# Nanobody against a tail fiber protein: reading an acidic helix beside a threonine-rich strand

The target is a tail fiber protein, possibly one domain of it. Tail fibers are the parts many bacteriophages use to recognise their hosts. The binder is a nanobody, and residues in both chains are numbered sequentially from the first one shown.

Target: MKQALLTSYVKATGKRGSRIKVTGGINSAMYPFDSAISVEENHAVAAGHYVYEMNKMRGGDGRVWTITDGGSTPDTNGYAFIITLGTV

Starting binder: QVQLVESGGGLVQAGGSLRLSCAASGRTFSAYSVGWFRQAPGKEREIVGAISAFSRSTYYADSVRGRVTISRDYAQNTVYLQMNSLKPEDTAVYYCAAAFNWGSEPRPPESQYAYWGQGTQVTVSS

The site poses a mixed chemical problem. One side is a target helix carrying two acids, Glu40 and Glu41, next to the small apolar residues Ala44 and Val45. The other side is strand, where Thr66, Ile67, Thr68 and Asp69 alternate polar and greasy character, with Phe81 nearby. A binder has to satisfy the charge without wasting the apolar patches.

The starting nanobody addresses the helix with CDR1 and CDR3. Its Arg27 forms a salt bridge with target Asp34, Tyr32 hydrogen-bonds to Glu41, and Phe100 and Trp102 lie against the helix. Phe54 in CDR2 covers Ile67 on the strand.

The structures here are modelled, and so is every verdict on binding: it reflects how a structure prediction model rated the interface, not a laboratory measurement.

## 1. Tyrosine 32 to phenylalanine, serine 55 to phenylalanine

In terms of binding the target, this pair of mutations presumably makes the binder inferior to the template, which stays as it is. In the template, Tyr32 in CDR1 hydrogen-bonds to target Glu41 and lies against Glu41 and Val45; Ser55 in CDR2 has no steady partner. The model does not place the double mutant reliably, so its new contacts are unknown. Phenylalanine keeps the ring at position 32 but lacks the hydroxyl, and losing that polar group beside an acid may be part of the cost.

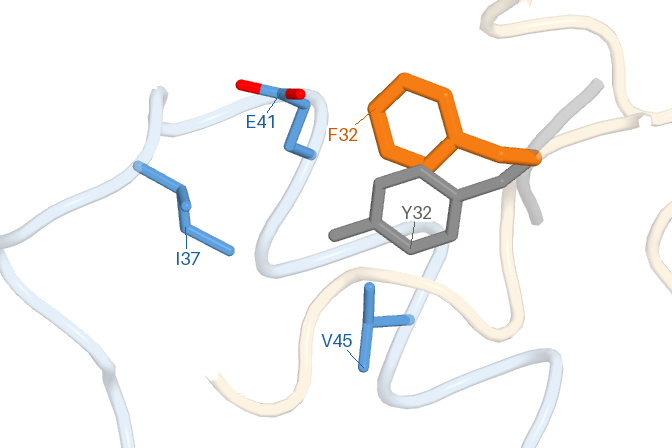
Tyrosine 32 to phenylalanine, with the old side chain in gray, the new one in orange and target residues Ile37, Glu41 and Val45 in blue. Each close-up shows one of several predicted models, with close polar atoms joined by dashes; only those that persist from model to model count as bonds in the text.

## 2. Tyrosine 32 to arginine, phenylalanine 54 to histidine

Binding with these two mutations is predicted to worsen, and the template is kept. Tyr32 is the Glu41 partner in CDR1, while Phe54 in CDR2 sits over target Ile67. No trustworthy placement comes out for the mutant. Arginine's positive charge might look attractive beside Glu41, but it gives up the aromatic ring that also covers Val45, which may matter more. The step cannot say how much histidine 54 contributes.

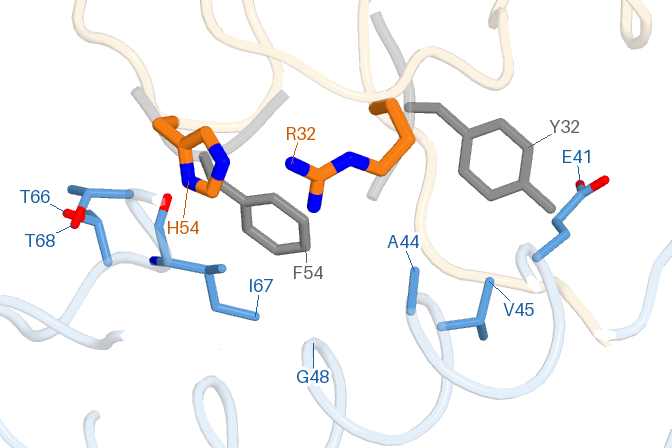
Phenylalanine 54 to histidine and tyrosine 32 to arginine, laid onto the earlier design's pose, with target residues Glu41, Ala44, Val45, Gly48, Thr66, Ile67 and Thr68.

## 3. Phenylalanine 54 to leucine, tyrosine 115 to leucine

Swap in both leucines and the binder ends up, by prediction, a weaker one; the template does not change. Phe54 covers target Ile67, and Tyr115, late in CDR3, only brushes Ile37 and Glu41. The mutant's pose is too uncertain to read. Leucine is still apolar at position 54, so the contacts alone do not explain the drop. The loss of an aromatic ring at both positions is one possible factor.

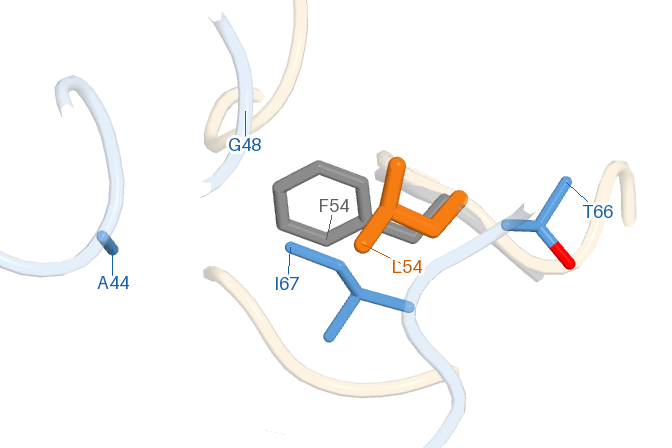
Phenylalanine 54 to leucine, laid onto the earlier design's pose, with target residues Ala44, Gly48, Thr66 and Ile67.

## 4. Alanine 53 to proline, proline 109 to arginine

With this pair, the predicted affinity of the binder for the target falls, so the template carries over unchanged. Neither Ala53 in CDR2 nor Pro109 in CDR3 has a steady target contact, and the mutant gets no dependable pose. The contacts therefore offer no explanation. Both mutations involve proline, which restricts the backbone, so a change in loop shape is conceivable but not shown.

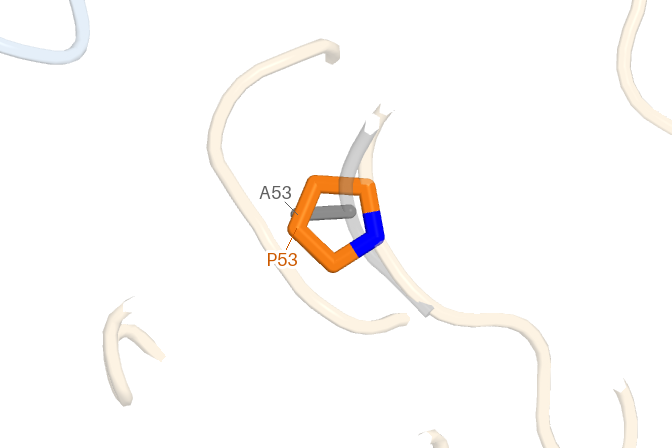
Alanine 53 to proline, laid onto the earlier design's pose, with no target residue close enough to be drawn.

## 5. Alanine 31 to asparagine, tyrosine 32 to arginine, phenylalanine 54 to isoleucine

In terms of binding the target, this triple mutation presumably makes the binder inferior to the template, which remains in place. Ala31 rests on target Ala44 and Val45, next to Tyr32 with its Glu41 hydrogen bond; Phe54 covers Ile67. The model cannot settle the mutant at the site. Asparagine brings a polar group to an apolar patch, a plausible penalty, though three simultaneous changes hide the share of each.

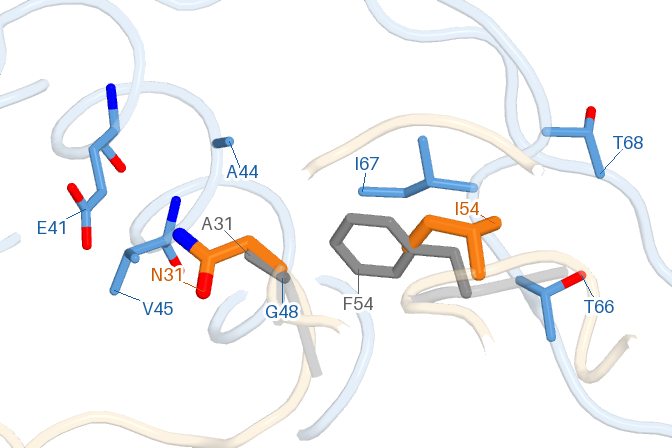
Phenylalanine 54 to isoleucine and alanine 31 to asparagine, laid onto the earlier design's pose, with target residues Glu41, Ala44, Val45, Gly48, Thr66, Ile67 and Thr68.

## 6. Phenylalanine 54 to isoleucine, arginine 56 to tryptophan, tryptophan 102 to valine

Binding with these three mutations worsens in the prediction, and the template stands. Trp102 in CDR3 has the most to lose: it hydrogen-bonds to target Glu40 and touches Ala44, Gly70 and Phe81. Phe54 covers Ile67, while Arg56 in CDR2 has no steady partner. The mutant's contacts cannot be read with confidence. Valine is much smaller than tryptophan and cannot make a side-chain hydrogen bond, so it probably leaves part of this surface unused.

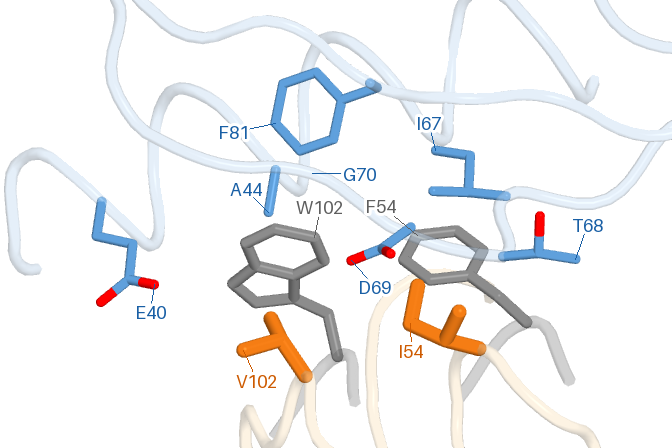
Tryptophan 102 to valine and phenylalanine 54 to isoleucine, laid onto the earlier design's pose, with target residues Glu40, Ala44, Ile67, Thr68, Asp69, Gly70 and Phe81.

## 7. Alanine 53 to proline, phenylalanine 100 to tryptophan

Swap in proline and tryptophan and the binder ends up weaker, as the model sees it. The template is retained. Phe100 in CDR3 lies along target Glu40, Glu41 and Ala44, whereas Ala53 touches nothing steadily. No clear pose emerges for the mutant. Tryptophan preserves aromaticity but is bulkier, and the space against the helix may not accommodate it.

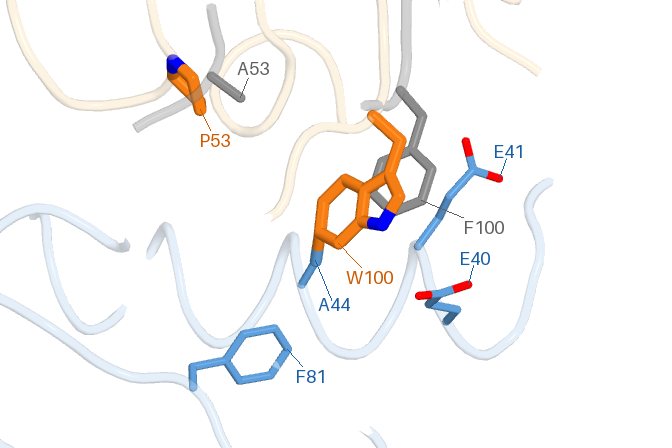
Phenylalanine 100 to tryptophan and alanine 53 to proline, with target residues Glu40, Glu41, Ala44 and Phe81.

## 8. Tyrosine 32 to asparagine, arginine 56 to glycine

With these mutations, the affinity of the binder for the target is expected to fall, and the template is not replaced. Tyr32 supplies both a hydrogen bond to target Glu41 and a ring against Val45; Arg56 has no steady contact to give up. The mutant's placement is unreliable. Asparagine is polar but has no ring, so it probably cannot cover Val45 as tyrosine does.

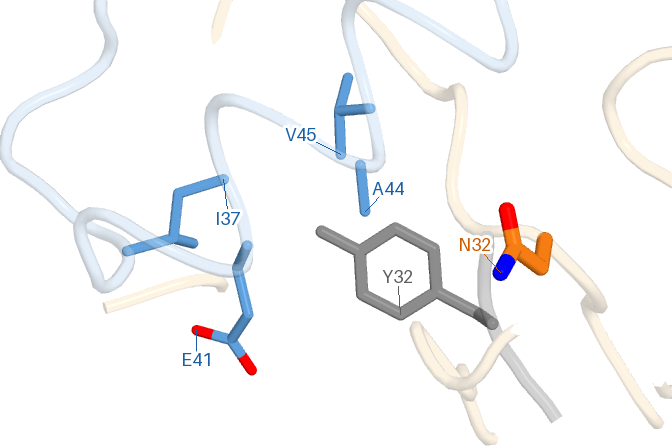
Tyrosine 32 to asparagine, with target residues Ile37, Glu41, Ala44 and Val45.

## 9. Alanine 31 to valine, arginine 56 to leucine

In terms of binding the target, this pair presumably makes the binder superior to the template, and both mutations carry forward. Val31 keeps the neighbours of Ala31, target Ala44 and Val45, but offers them a larger apolar side chain. Leu56 gains a contact with Val88 where Arg56 had none, and the unchanged Phe54 now also reaches Thr68. More apolar contact is a reasonable explanation, though the two mutations are not separated.

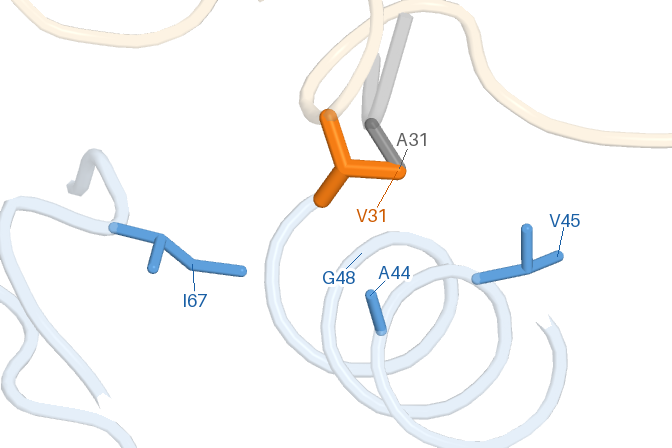
Alanine 31 to valine, with target residues Ala44, Val45, Gly48 and Ile67.

## 10. Alanine 53 to proline, phenylalanine 54 to histidine, tryptophan 102 to isoleucine

Binding with this trio improves, according to the prediction, and all three mutations join the template. His54 gives up Ile67 but keeps target Thr68. Ile102 loses tryptophan's hydrogen bond to Glu40 and its contacts with Gly70 and Phe81, and lies instead against Ala44, Ile67 and Asp69. Pro53, like Ala53, touches nothing steadily. A compact apolar side chain may suit Ala44 and Ile67 well, but the gain belongs to the trio.

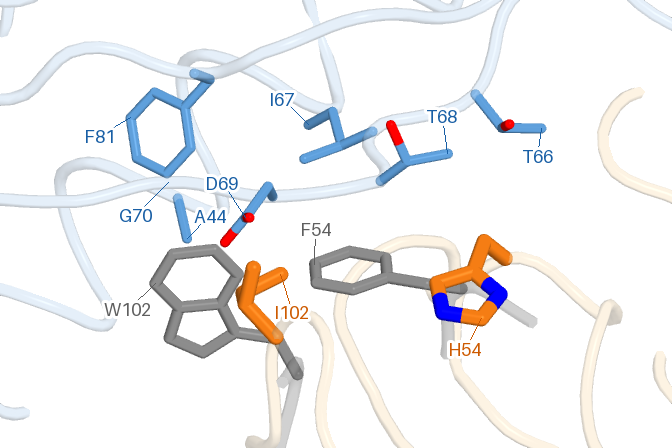
Tryptophan 102 to isoleucine and phenylalanine 54 to histidine, with target residues Ala44, Thr66, Ile67, Thr68, Asp69, Gly70 and Phe81.

## 11. Serine 30 to alanine, leucine 56 to arginine

Swap in alanine and arginine and the binder ends up a stronger one in the model's estimate; both enter the template. Leu56 no longer has a steady contact in this template, whereas Arg56 hydrogen-bonds to target Thr66. This restores the starting residue at position 56, now with a partner. Ala30 grazes Gly48 just as Ser30 did. The new polar contact is the likelier contributor, but the pair is not split.

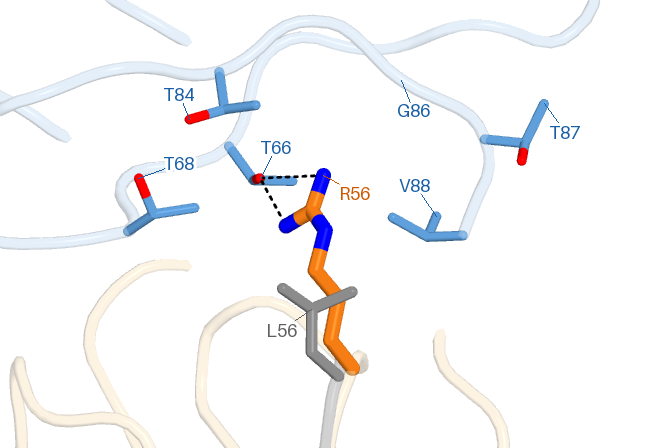
Leucine 56 to arginine, with target residues Thr66, Thr68, Thr84, Gly86, Thr87 and Val88.

## 12. Tyrosine 32 to tryptophan, phenylalanine 100 to methionine, isoleucine 102 to methionine

With these three mutations, the predicted affinity of the binder for the target falls sharply, and the template holds its place. Tyr32 still bonds to target Glu41, Phe100 covers Glu40, Glu41 and Ala44, and Ile102 touches Ala44, Asp69 and Phe81. The mutant has no pose worth interpreting. Tryptophan lacks tyrosine's hydroxyl and methionine lacks phenylalanine's ring, so several favourable features may disappear together.

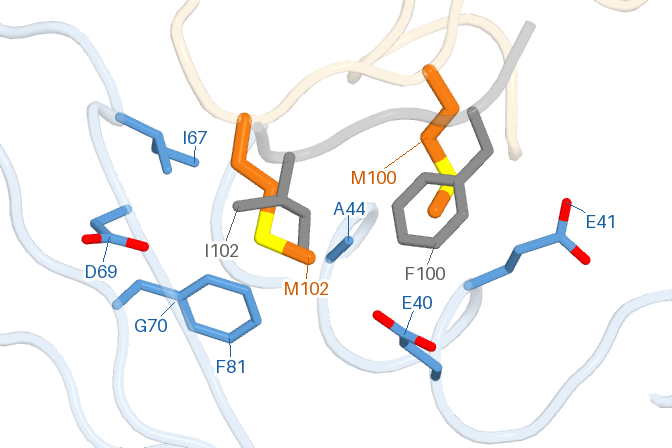
Isoleucine 102 to methionine and phenylalanine 100 to methionine, with target residues Glu40, Glu41, Ala44, Ile67, Asp69, Gly70 and Phe81.

## 13. Phenylalanine 100 to alanine, tyrosine 115 to glycine

In terms of binding the target, this pair presumably makes the binder far inferior to the template, which is left alone. Phe100 covers target Glu40, Glu41 and Ala44, and Tyr115 now hydrogen-bonds to Glu41. The mutant cannot be placed confidently. Both replacements remove nearly all of a large side chain, which probably strips contact from the helix.

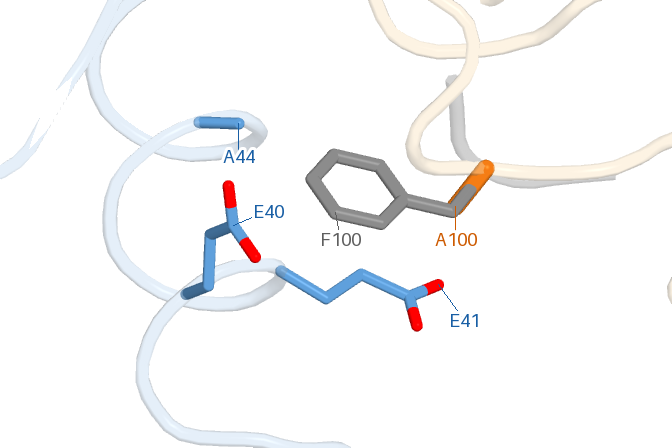
Phenylalanine 100 to alanine, laid onto the earlier design's pose, with target residues Glu40, Glu41 and Ala44.

## 14. Tyrosine 32 to phenylalanine, tyrosine 115 to phenylalanine

Binding with the two phenylalanines worsens greatly in the prediction, so the template persists. Both tyrosines hydrogen-bond to target Glu41, and Tyr32 also lies against Val45. The mutant's own contacts stay unresolved. Since each mutation removes only a hydroxyl, the likely cost is lost hydrogen bonding to the acid, with the two positions' shares unknown.

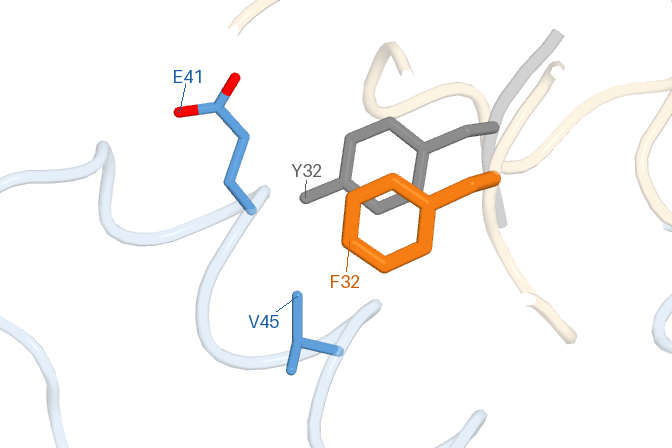
Tyrosine 32 to phenylalanine, with target residues Glu41 and Val45.

## 15. Phenylalanine 100 to leucine, isoleucine 102 to valine

Swap in leucine and valine and the binder ends up much weaker, by the model's reckoning. The template is untouched. Phe100 faces target Glu40, Glu41 and Ala44; Ile102 faces Ala44, Asp69 and Phe81. No firm pose is available for the mutant. Both new side chains are apolar but smaller, so reduced coverage is a plausible cause.

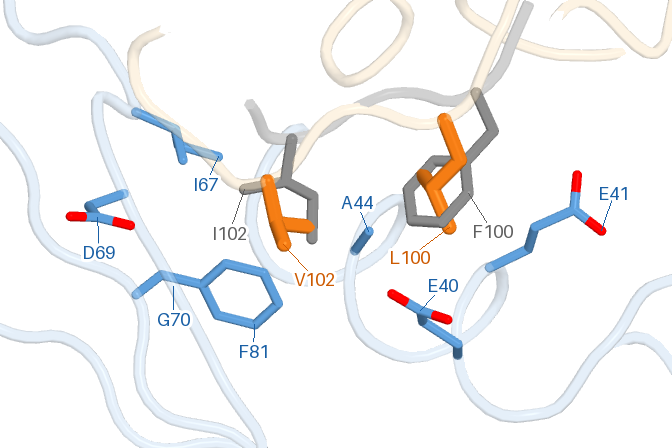
Isoleucine 102 to valine and phenylalanine 100 to leucine, with target residues Glu40, Glu41, Ala44, Ile67, Asp69, Gly70 and Phe81.

## 16. Isoleucine 102 to histidine, tyrosine 115 to arginine

With histidine and arginine, the affinity of the binder for the target is predicted to drop steeply, and the template survives. Ile102 touches target Ala44, Asp69 and Phe81, while Tyr115 bonds to Glu41. The mutant's arrangement remains unclear. Histidine is more polar than isoleucine and probably suits Ala44 and Phe81 less well; arginine's charge near Glu41 evidently does not rescue the pair.

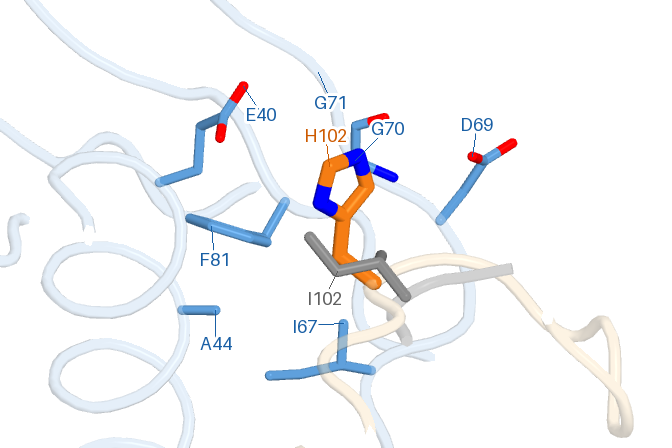
Isoleucine 102 to histidine, with target residues Glu40, Ala44, Ile67, Asp69, Gly70, Gly71 and Phe81.

## 17. Alanine 30 to histidine, histidine 54 to threonine

In terms of binding the target, this pair presumably makes the binder inferior to the template, so neither mutation is adopted. Here the contacts are readable. His30 gains target Val51 and Tyr52 and a hydrogen bond to Asn55, and Thr54 keeps Thr68. Elsewhere, Arg56 loses its hydrogen bond to Thr66 and Tyr32 no longer lies against Glu41. Those losses may outweigh the gains.

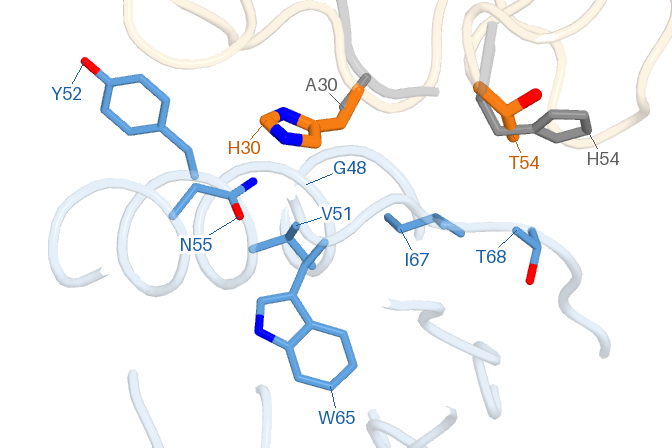
Histidine 54 to threonine and alanine 30 to histidine, with target residues Gly48, Val51, Tyr52, Asn55, Trp65, Ile67 and Thr68.

## The final design

The overall best is the template from step 11, predicted to bind far better than the start. It differs by alanine 30, valine 31, proline 53, histidine 54 and isoleucine 102. Confidence in its modelled interface is moderate.

Final binder: QVQLVESGGGLVQAGGSLRLSCAASGRTFAVYSVGWFRQAPGKEREIVGAISPHSRSTYYADSVRGRVTISRDYAQNTVYLQMNSLKPEDTAVYYCAAAFNIGSEPRPPESQYAYWGQGTQVTVSS

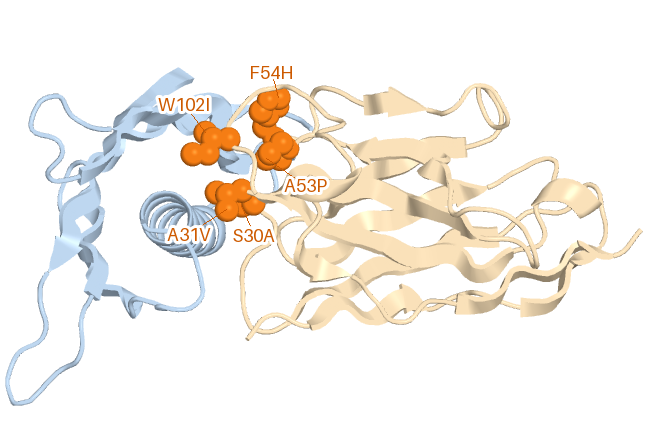
The whole final complex, with the target in pale blue, the binder in pale orange and the side chains that differ from the start as orange spheres.

## What this target wants from a binder

The predictions favor tyrosine at 32 and 115, where ring and hydroxyl meet target Glu41. Every replacement tried at either position lowers the prediction, though always alongside another mutation. Phenylalanine is favored at 100, against Glu40, Glu41 and Ala44: larger, smaller and non-aromatic substitutes all sit in losing combinations.

A compact apolar residue suits the small greasy patches: valine at 31 over Ala44 and Val45, isoleucine at 102 near Ala44 and Phe81. Valine, methionine and histidine at 102 all appear in weaker designs. Toward the strand, arginine 56 can reach Thr66 and histidine 54 can meet Thr68, but both depend on context: arginine 56 has no partner in the start, and histidine 54 appears in a losing pair before a winning trio. Proline 53 is equally ambiguous and touches nothing. Arg27, with its salt bridge to Asp34, is never varied, so its importance is untested.

The predictions advise against trading the tyrosine hydroxyls for purely apolar groups, shrinking phenylalanine 100, or assuming that a positive charge near Glu41 can replace an aromatic ring. New contacts at the edge, as with histidine 30, are a poor bargain if those at the centre loosen.